# Designing a minibinder for a Paenibacillus HNH protein

The target is an HNH endonuclease signature motif containing protein from Paenibacillus.

Target sequence: MTYFKYVDSLSGLVNYEPSSTTWKKVPNPTPWDSSKDRGAYITYYINTYGNPGWDWASYDIHHIKPREYGGGNEKSNLIPVPRSIHQQLITAWWNSYNKG

Starting minibinder: QEYVTAPLGRGARLLLLVRSRRARRRRRHIDAFFMYEVGGEPYLRSVPADLRNAAPLRRLARELVAELGIEDVDIEARVDEALRRAAR

Predicted complex (target, then binder):
């Protein structure tokens, strides 16, 4: 299964696949509030990169290193992704990663 | 669902995914993606799905072609043809 490196044009962040090191799930993933933390991120994004003008309801805030593998909420680990790309390409790939 | 693929050169492609429509004025729901390679690695960008305003799509297409160094392509004609096919 191919992992397409999704590029966010405004921030320049790239959703790279994991490096050669195999990541393992962590017992206590960093919390993420889908309302409060998402809202704060969107405000940060607009203030930093400008208002992209898209419908945020059709976008997910993706953790480049997923929380269940130890990824944090730092801005360099967060990227807005269209929901269809997130679900069909990114999440699908992670569902097969290290199924343990 | 229907899709239209338009080659841009050097393996880069524009993909328009035509979604089913309930909206009057009709084929307004299209997802646009640019699939391309840098150093043999696959990359993906997208633009908002709105055929009423294709300026963001055209802008990104021009930027990508320039970024990839693709020459001898009429990018506007390629985008126009893809949009026409997607509107059918």
């Amino acid at each position: 299964m191919t992992y397409f490196k999704y590029v966010d044009s405004l921030s320049g962040l790239v959703n790279y696949e994991p490096s050669s090191t195999t990541w393992k799930k962590v017992p206590n993933p960093t919390p993420w509030d889908s309302s409060k933390d998402r809202g704060a991120y969107i405000t940060y994004y607009i203030n930093t990169y400008g208002n992209p003008g898209w419908d945020w309801a059709s976008y997910d805030i993706h953790h480049i290193k997923p929380r269940e593998y130890g990824g944090g909420n730092e801005k360099s680990n967060l990227i807005p992704v269209p929901r269809s790309i997130h679900q069909q390409l990114i999440t699908a790939w992670w569902n097969s990663y290290n199924k343990g | 669902q229907e899709y239209v693929t338009a080659p841009l050169g050097r393996g880069a492609r524009l993909l328009l995914l035509v979604r089913s429509r309930r909206a009057r004025r009709r084929r307004r729901h299209i997802d646009a993606f640019f699939m391309y390679e840098v150093g043999g690695e696959p990359y993906l960008r997208s633009v908002p799905a709105d055929l009423r305003n294709a300026a963001p799509l055209r802008r990104l297409a021009r930027e990508l072609v320039a970024e990839l160094g693709i020459e001898d392509v009429d990018i506007e004609a390629r985008v126009d043809e893809a949009l026409r096919r997607a509107a059918r």

All structures and effects described here come from computation, not from experiment.

## 1. Met35 to Leu and Arg45 to His

Relative to the starting design, this candidate is predicted to bind about equally well. Both new side chains keep their target partners: Leu35 rests against Phe4, and His45 against Val7, now also reaching Ser9. The binder shifts, trading a hydrogen bond to the target's Tyr6 for one to Tyr59, among other changes. Gains and losses may cancel, and neither mutation is kept.

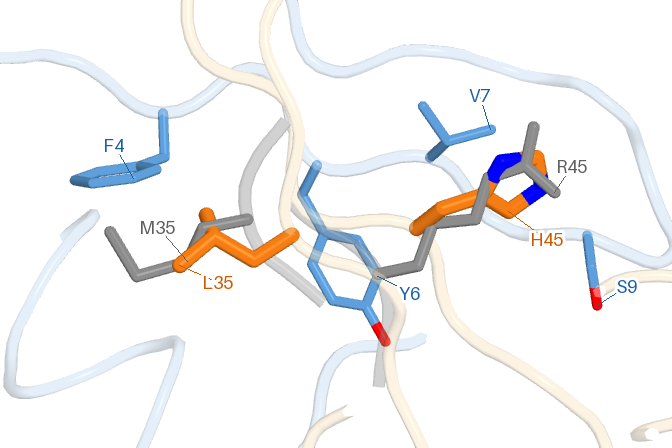
Arg45 to His and Met35 to Leu near Phe4, Tyr6, Val7 and Ser9, with old side chains in gray, new ones in orange and target residues in blue. Dashes in these pictures mark polar contacts in a single prediction; a bond that most other predictions lack is treated as absent in the text.

## 2. Tyr36 to Gly

Predicted affinity drops sharply with Tyr36 to Gly. The tyrosine only grazes the target's Val7, yet without it the binder has no reliable placement. So small a contact hardly explains this. Tyr36 may instead support the binder's third strand, where it sits.

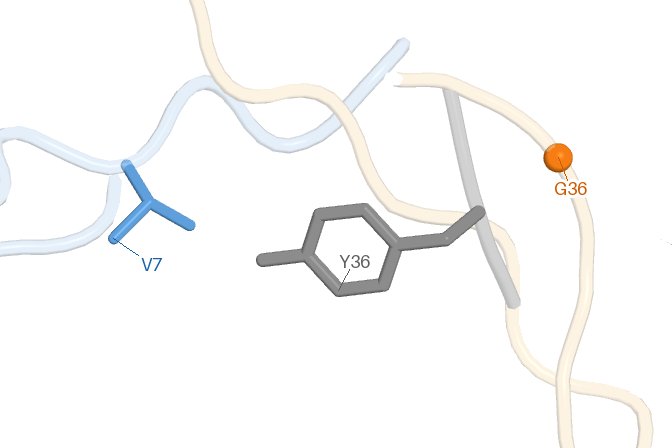
Tyr36 to Gly near the target's Val7, with the variant overlaid on the earlier pose.

## 3. Leu44 to Ile

The modelled interaction is essentially unaffected by Leu44 to Ile. This residue, on the binder's fourth strand, forms backbone hydrogen bonds with the target's Lys5 and Val7, while its side chain meets Phe4, Tyr6 and Ile85. Isoleucine, equally large and hydrophobic, preserves all of this. Leucine stays.

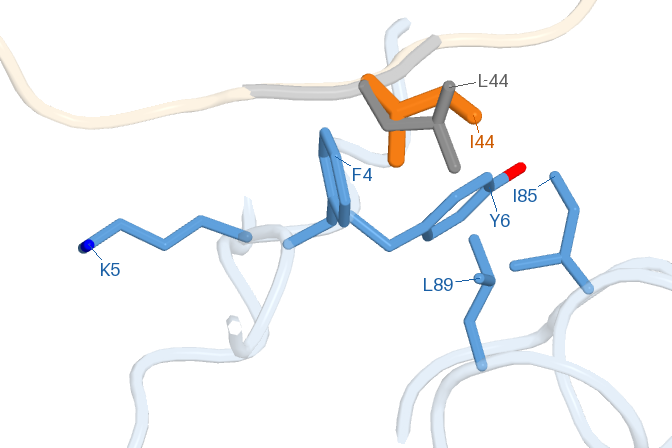
Leu44 to Ile beside the target's Phe4, Lys5, Tyr6, Ile85 and Leu89.

## 4. Met35 to Phe

If Met35 to Phe is introduced, binding is expected to improve. Both residues touch the target's Phe4, so no new partner accounts for the gain. A rigid aromatic ring plausibly fits against Phe4 better than a flexible methionine does. This candidate becomes the working design.

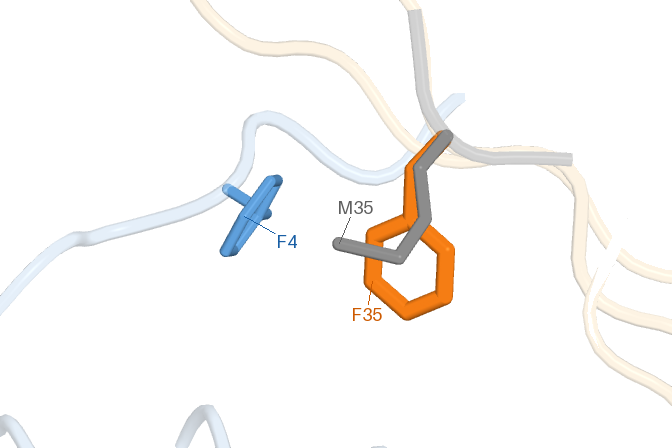
Met35 to Phe next to the target's Phe4.

## 5. Phe33 to Tyr and Pro42 to Arg

Compared with the working design, this pair is predicted to bind less well. Tyr33 still touches the target's Ile85 and adds a hydrogen bond to Ser84. Arg42 keeps proline's contacts with the target's Thr2, Phe4 and Lys5 and adds a hydrogen bond to Thr2. Extra polar contacts need not pay off, since the groups involved must give up water. The loss cannot be assigned to either mutation, and both are dropped.

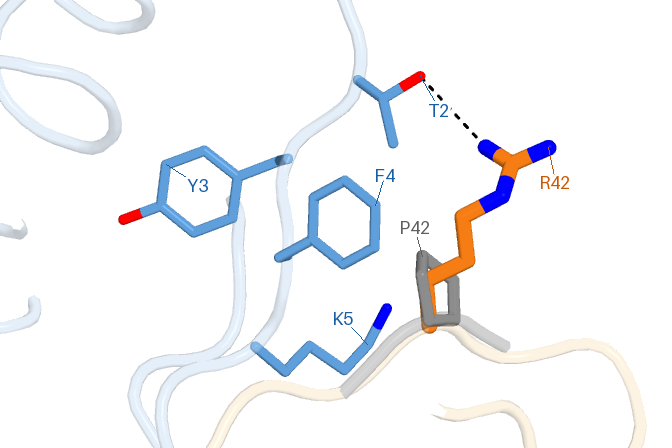
Pro42 to Arg beside the target's Thr2, Tyr3, Phe4 and Lys5.

## 6. Arg45 to Ile

Arg45 to Ile brings a large fall in computed affinity. Isoleucine keeps the contact with the target's Val7 and reaches Ser9, but the binder's Tyr43 loses touch with Val7. Branching close to the backbone may disturb the fit here, a feature that neither arginine nor the histidine tried earlier has.

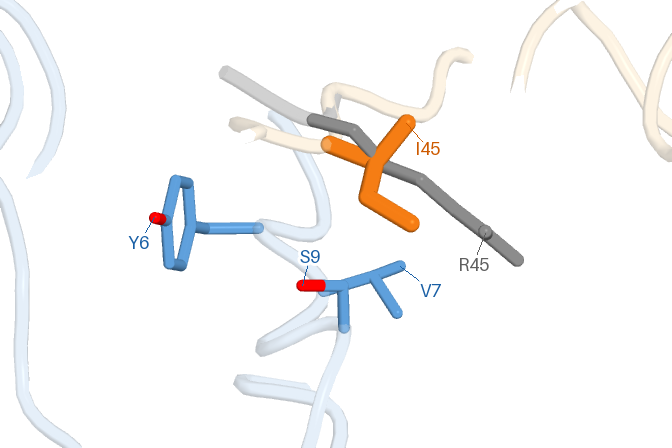
Arg45 to Ile near the target's Tyr6, Val7 and Ser9.

## 7. Pro48 to Lys

The predicted interaction suffers badly with Pro48 to Lys. Proline lies against the target's Trp54, while the lysine variant finds no dependable binding position. A compact ring suits the flat face of tryptophan and restrains the backbone, and a flexible, charged side chain probably gives up both advantages.

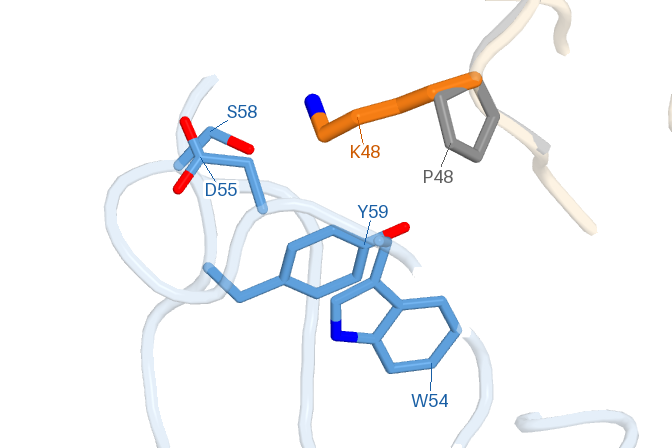
Pro48 to Lys near the target's Trp54, Asp55, Ser58 and Tyr59, with the variant overlaid on the earlier pose.

## 8. Arg45 to Val

With Arg45 to Val, binding is expected to weaken greatly. Valine still meets the target's Val7, and contacts appear elsewhere, including a hydrogen bond from the binder's Arg19 to the target's Ser58. But Tyr43 again comes away from Val7, just as with isoleucine, which strengthens the suspicion that beta-branched residues fit poorly at position 45.

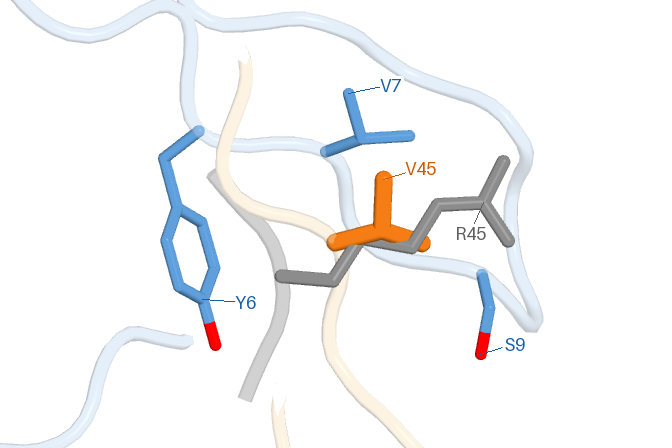
Arg45 to Val near the target's Tyr6, Val7 and Ser9.

## 9. Tyr43 to Glu

Next to the working design, Tyr43 to Glu is predicted to bind far worse. The tyrosine lies across the target's Lys5, Val7 and Val14, and with glutamate the complex becomes uncertain. Although glutamate could in principle pair with Lys5, it probably cannot replace a broad ring over this largely nonpolar patch.

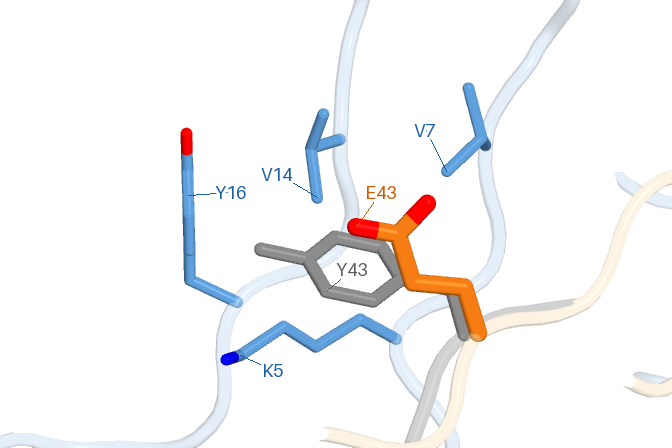
Tyr43 to Glu near the target's Lys5, Val7, Val14 and Tyr16.

## 10. Leu44 to Met

Computed affinity holds level with Leu44 to Met. Methionine retains the backbone hydrogen bonds and the contacts with the target's Phe4, Tyr6 and Ile85, and extends to Leu89. The extra reach may be offset by the cost of ordering a more flexible chain. The working design is unchanged.

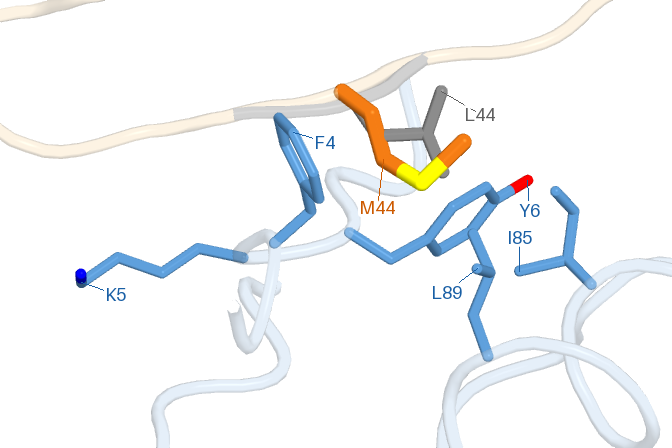
Leu44 to Met beside the target's Phe4, Lys5, Tyr6, Ile85 and Leu89.

## 11. Leu44 to Arg

The modelled interaction deteriorates severely with Leu44 to Arg, and no convincing complex emerges. Leucine occupies a hydrophobic site formed by the target's Phe4, Tyr6 and Ile85. That site accepts isoleucine and methionine, so the likely problem is burying a long, charged side chain there.

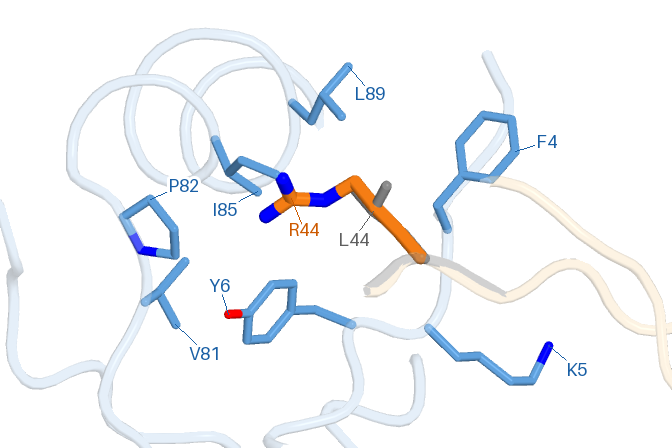
Leu44 to Arg near the target's Phe4, Tyr6, Pro82 and Ile85, with the variant overlaid on the earlier pose.

## 12. Tyr43 to Arg

If Tyr43 becomes Arg, binding is expected to be much weaker. The ring that covered the target's Lys5, Val7 and Val14 is gone, and the binder cannot be placed with any certainty. Repulsion from Lys5 could contribute, but glutamate also fares badly, so losing the ring is the simpler explanation.

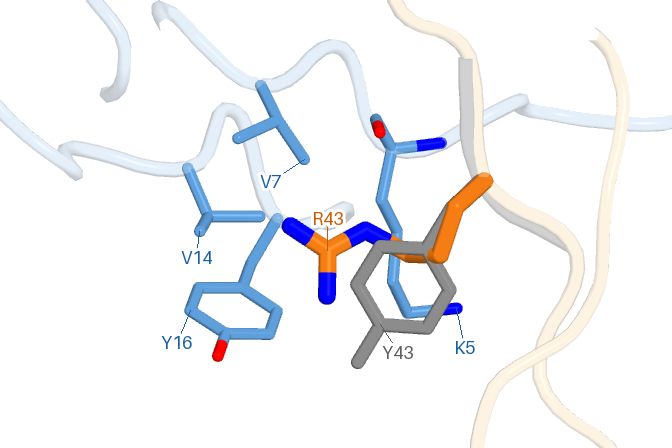
Tyr43 to Arg near the target's Lys5, Val7, Val14 and Tyr16, with the variant overlaid on the earlier pose.

## 13. Tyr43 to Lys

Against the working design, Tyr43 to Lys is predicted to bind far less well. The binder adopts a different pose, in which lysine merely brushes the target's Ser9 and makes none of tyrosine's contacts. Even lysine's long hydrocarbon stem seems a poor substitute for the ring.

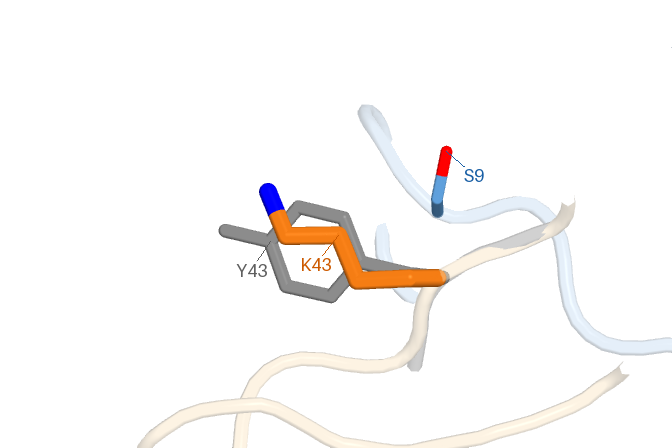
Tyr43 to Lys near the target's Ser9, with the old binder overlaid on the new pose.

## 14. Tyr36 to Phe

Predicted affinity falls steeply with Tyr36 to Phe. Only a hydroxyl group is removed, yet the binder no longer settles in a reliable position. Tyrosine's faint contact with the target's Val7 does not explain it. Together with the glycine result, this suggests that the whole side chain matters, perhaps within the binder's own fold.

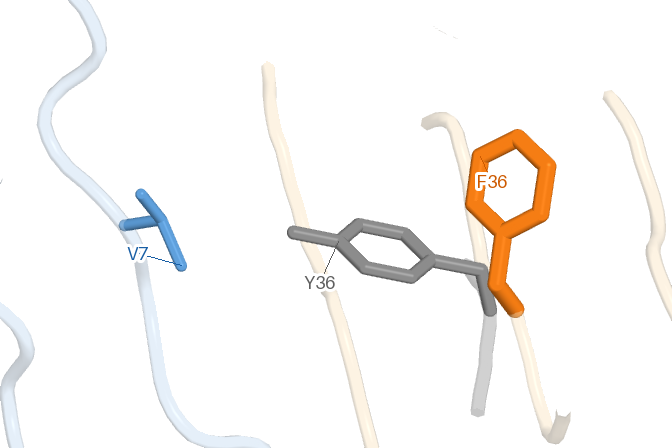
Tyr36 to Phe near the target's Val7, with the variant overlaid on the earlier pose.

## 15. Pro42 to Trp

The computed interaction suffers with Pro42 to Trp. Tryptophan keeps the backbone hydrogen bond to the target's Lys5 and the contact with Phe4, but loses Thr2. The earlier candidate with Arg42 also slipped despite keeping Thr2, so proline's compact, rigid shape may be what suits the start of this strand pairing.

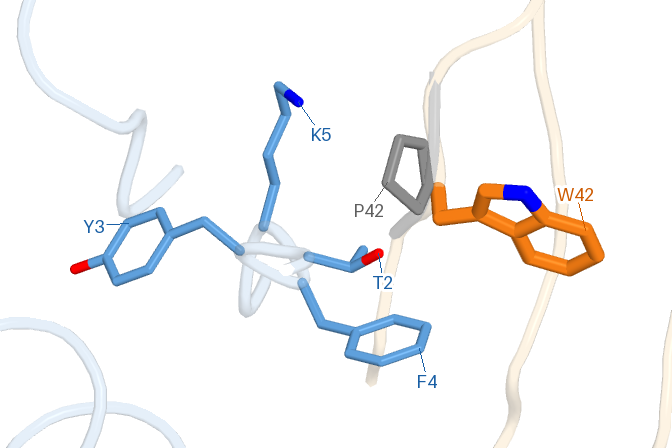
Pro42 to Trp beside the target's Thr2, Tyr3, Phe4 and Lys5.

## 16. Phe33 to Asn and Leu44 to Val

When these two mutations are introduced, binding is expected to strengthen. Asn33 still touches the target's Ile85. Val44 gives up Ile85 but keeps Phe4, Tyr6 and the backbone hydrogen bonds. Elsewhere, the binder's Asp31 gains a hydrogen bond to the target's Ser84, and Phe35 reaches its Leu89.

Smaller side chains may let the binder settle closer to the target helix carrying those residues, though neither mutation is tested alone. Both join the working design.

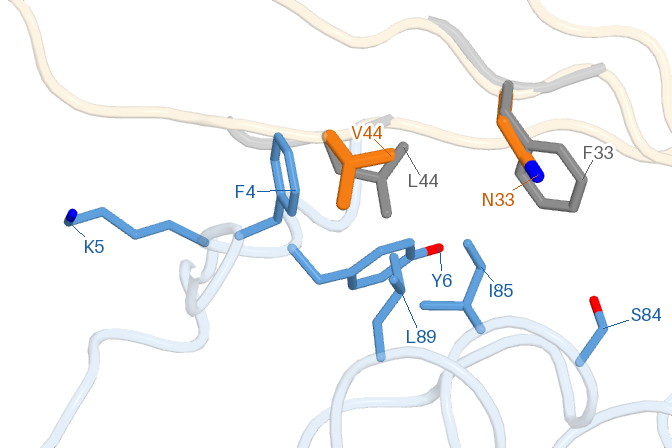
Leu44 to Val and Phe33 to Asn near the target's Phe4, Tyr6, Ser84, Ile85 and Leu89.

## 17. Asn33 to Ser and Tyr36 to Asn

Relative to the updated working design, this pair is predicted to bind much worse. Asn33 had touched the target's Ile85 and Tyr36 had skimmed Val7, but the variant has no trustworthy pose. Given the earlier results at position 36, losing tyrosine is the likelier cause, although Ser33 may contribute.

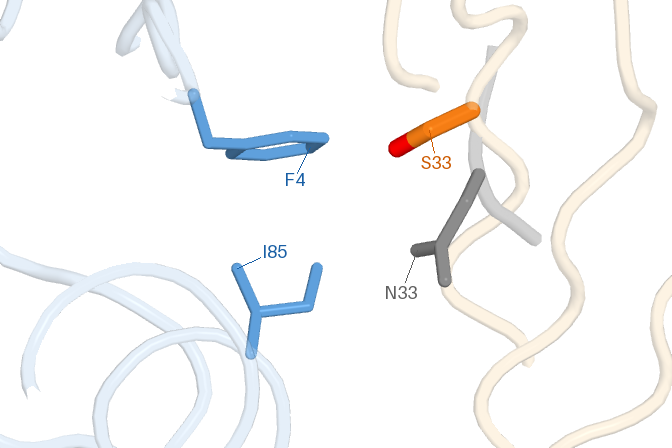
Asn33 to Ser near the target's Phe4 and Ile85.

## 18. His29 to Leu

Predicted affinity rises with His29 to Leu. Neither residue makes lasting contact with the target from this spot on the third strand, but the binder's Arg45 gains a hydrogen bond to the target's Ser9. The effect appears indirect, perhaps through a change in the binder's own packing. The mutation is kept.

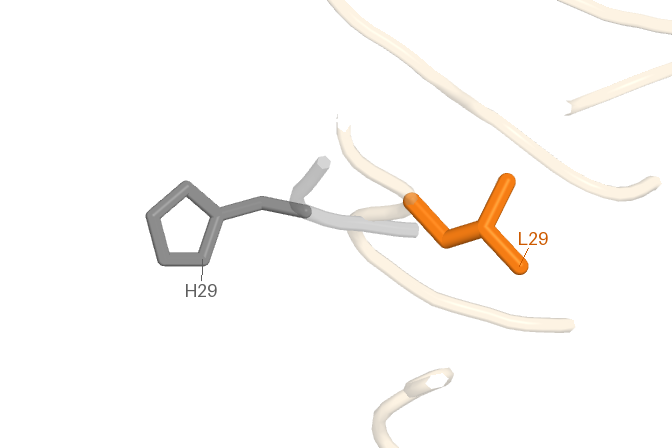
His29 to Leu, with no target residue close enough to be drawn.

## The final design

Candidate 18 is the best overall, combining His29 to Leu, Phe33 to Asn, Met35 to Phe and Leu44 to Val. It is predicted to bind far better than the starting design, with a confidently modelled interface.

Final sequence: QEYVTAPLGRGARLLLLVRSRRARRRRRLIDANFFYEVGGEPYVRSVPADLRNAAPLRRLARELVAELGIEDVDIEARVDEALRRAAR

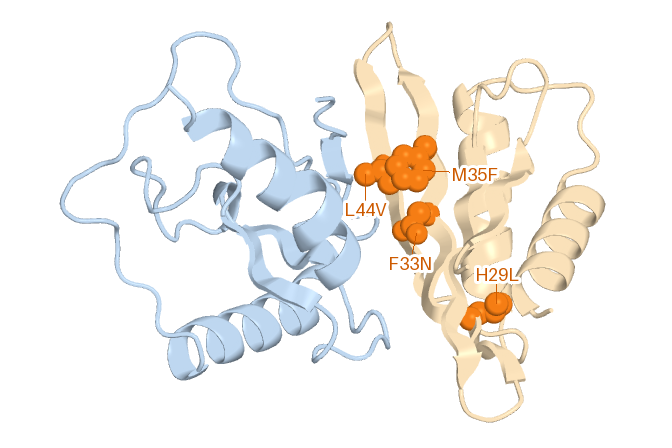
The final complex, with the target in pale blue, the binder in pale orange and side chains that differ from the start as orange spheres.

## What this target wants

The predictions favor a binder strand that pairs with the target's, with positions 42 and 44 forming backbone hydrogen bonds to Lys5 and Val7. Along that strand, they prefer a compact proline at 42 against the target's Thr2 and Phe4, a tyrosine at 43 over Lys5 and Val7, and an aliphatic residue at 44 against Phe4 and Tyr6. Valine does well at 44 when accompanied by Asn33. On the neighboring binder strand, an aromatic Phe35 is favored against the target's Phe4 and Leu89.

Polar contacts complete the modelled interface. The binder's Arg45 and Arg19 form hydrogen bonds with the target's Ser9 and Ser84, respectively. Its Glu41 forms a salt bridge with the target's Lys5, though it also sits near the like-charged Glu17.

The predictions argue against charged residues at binder positions 43 and 44, beta-branched ones at 45, bulk at 42 and lysine in place of Pro48. They also favor keeping Tyr36 and Leu29, both of which seem to matter despite having little or no contact with the target.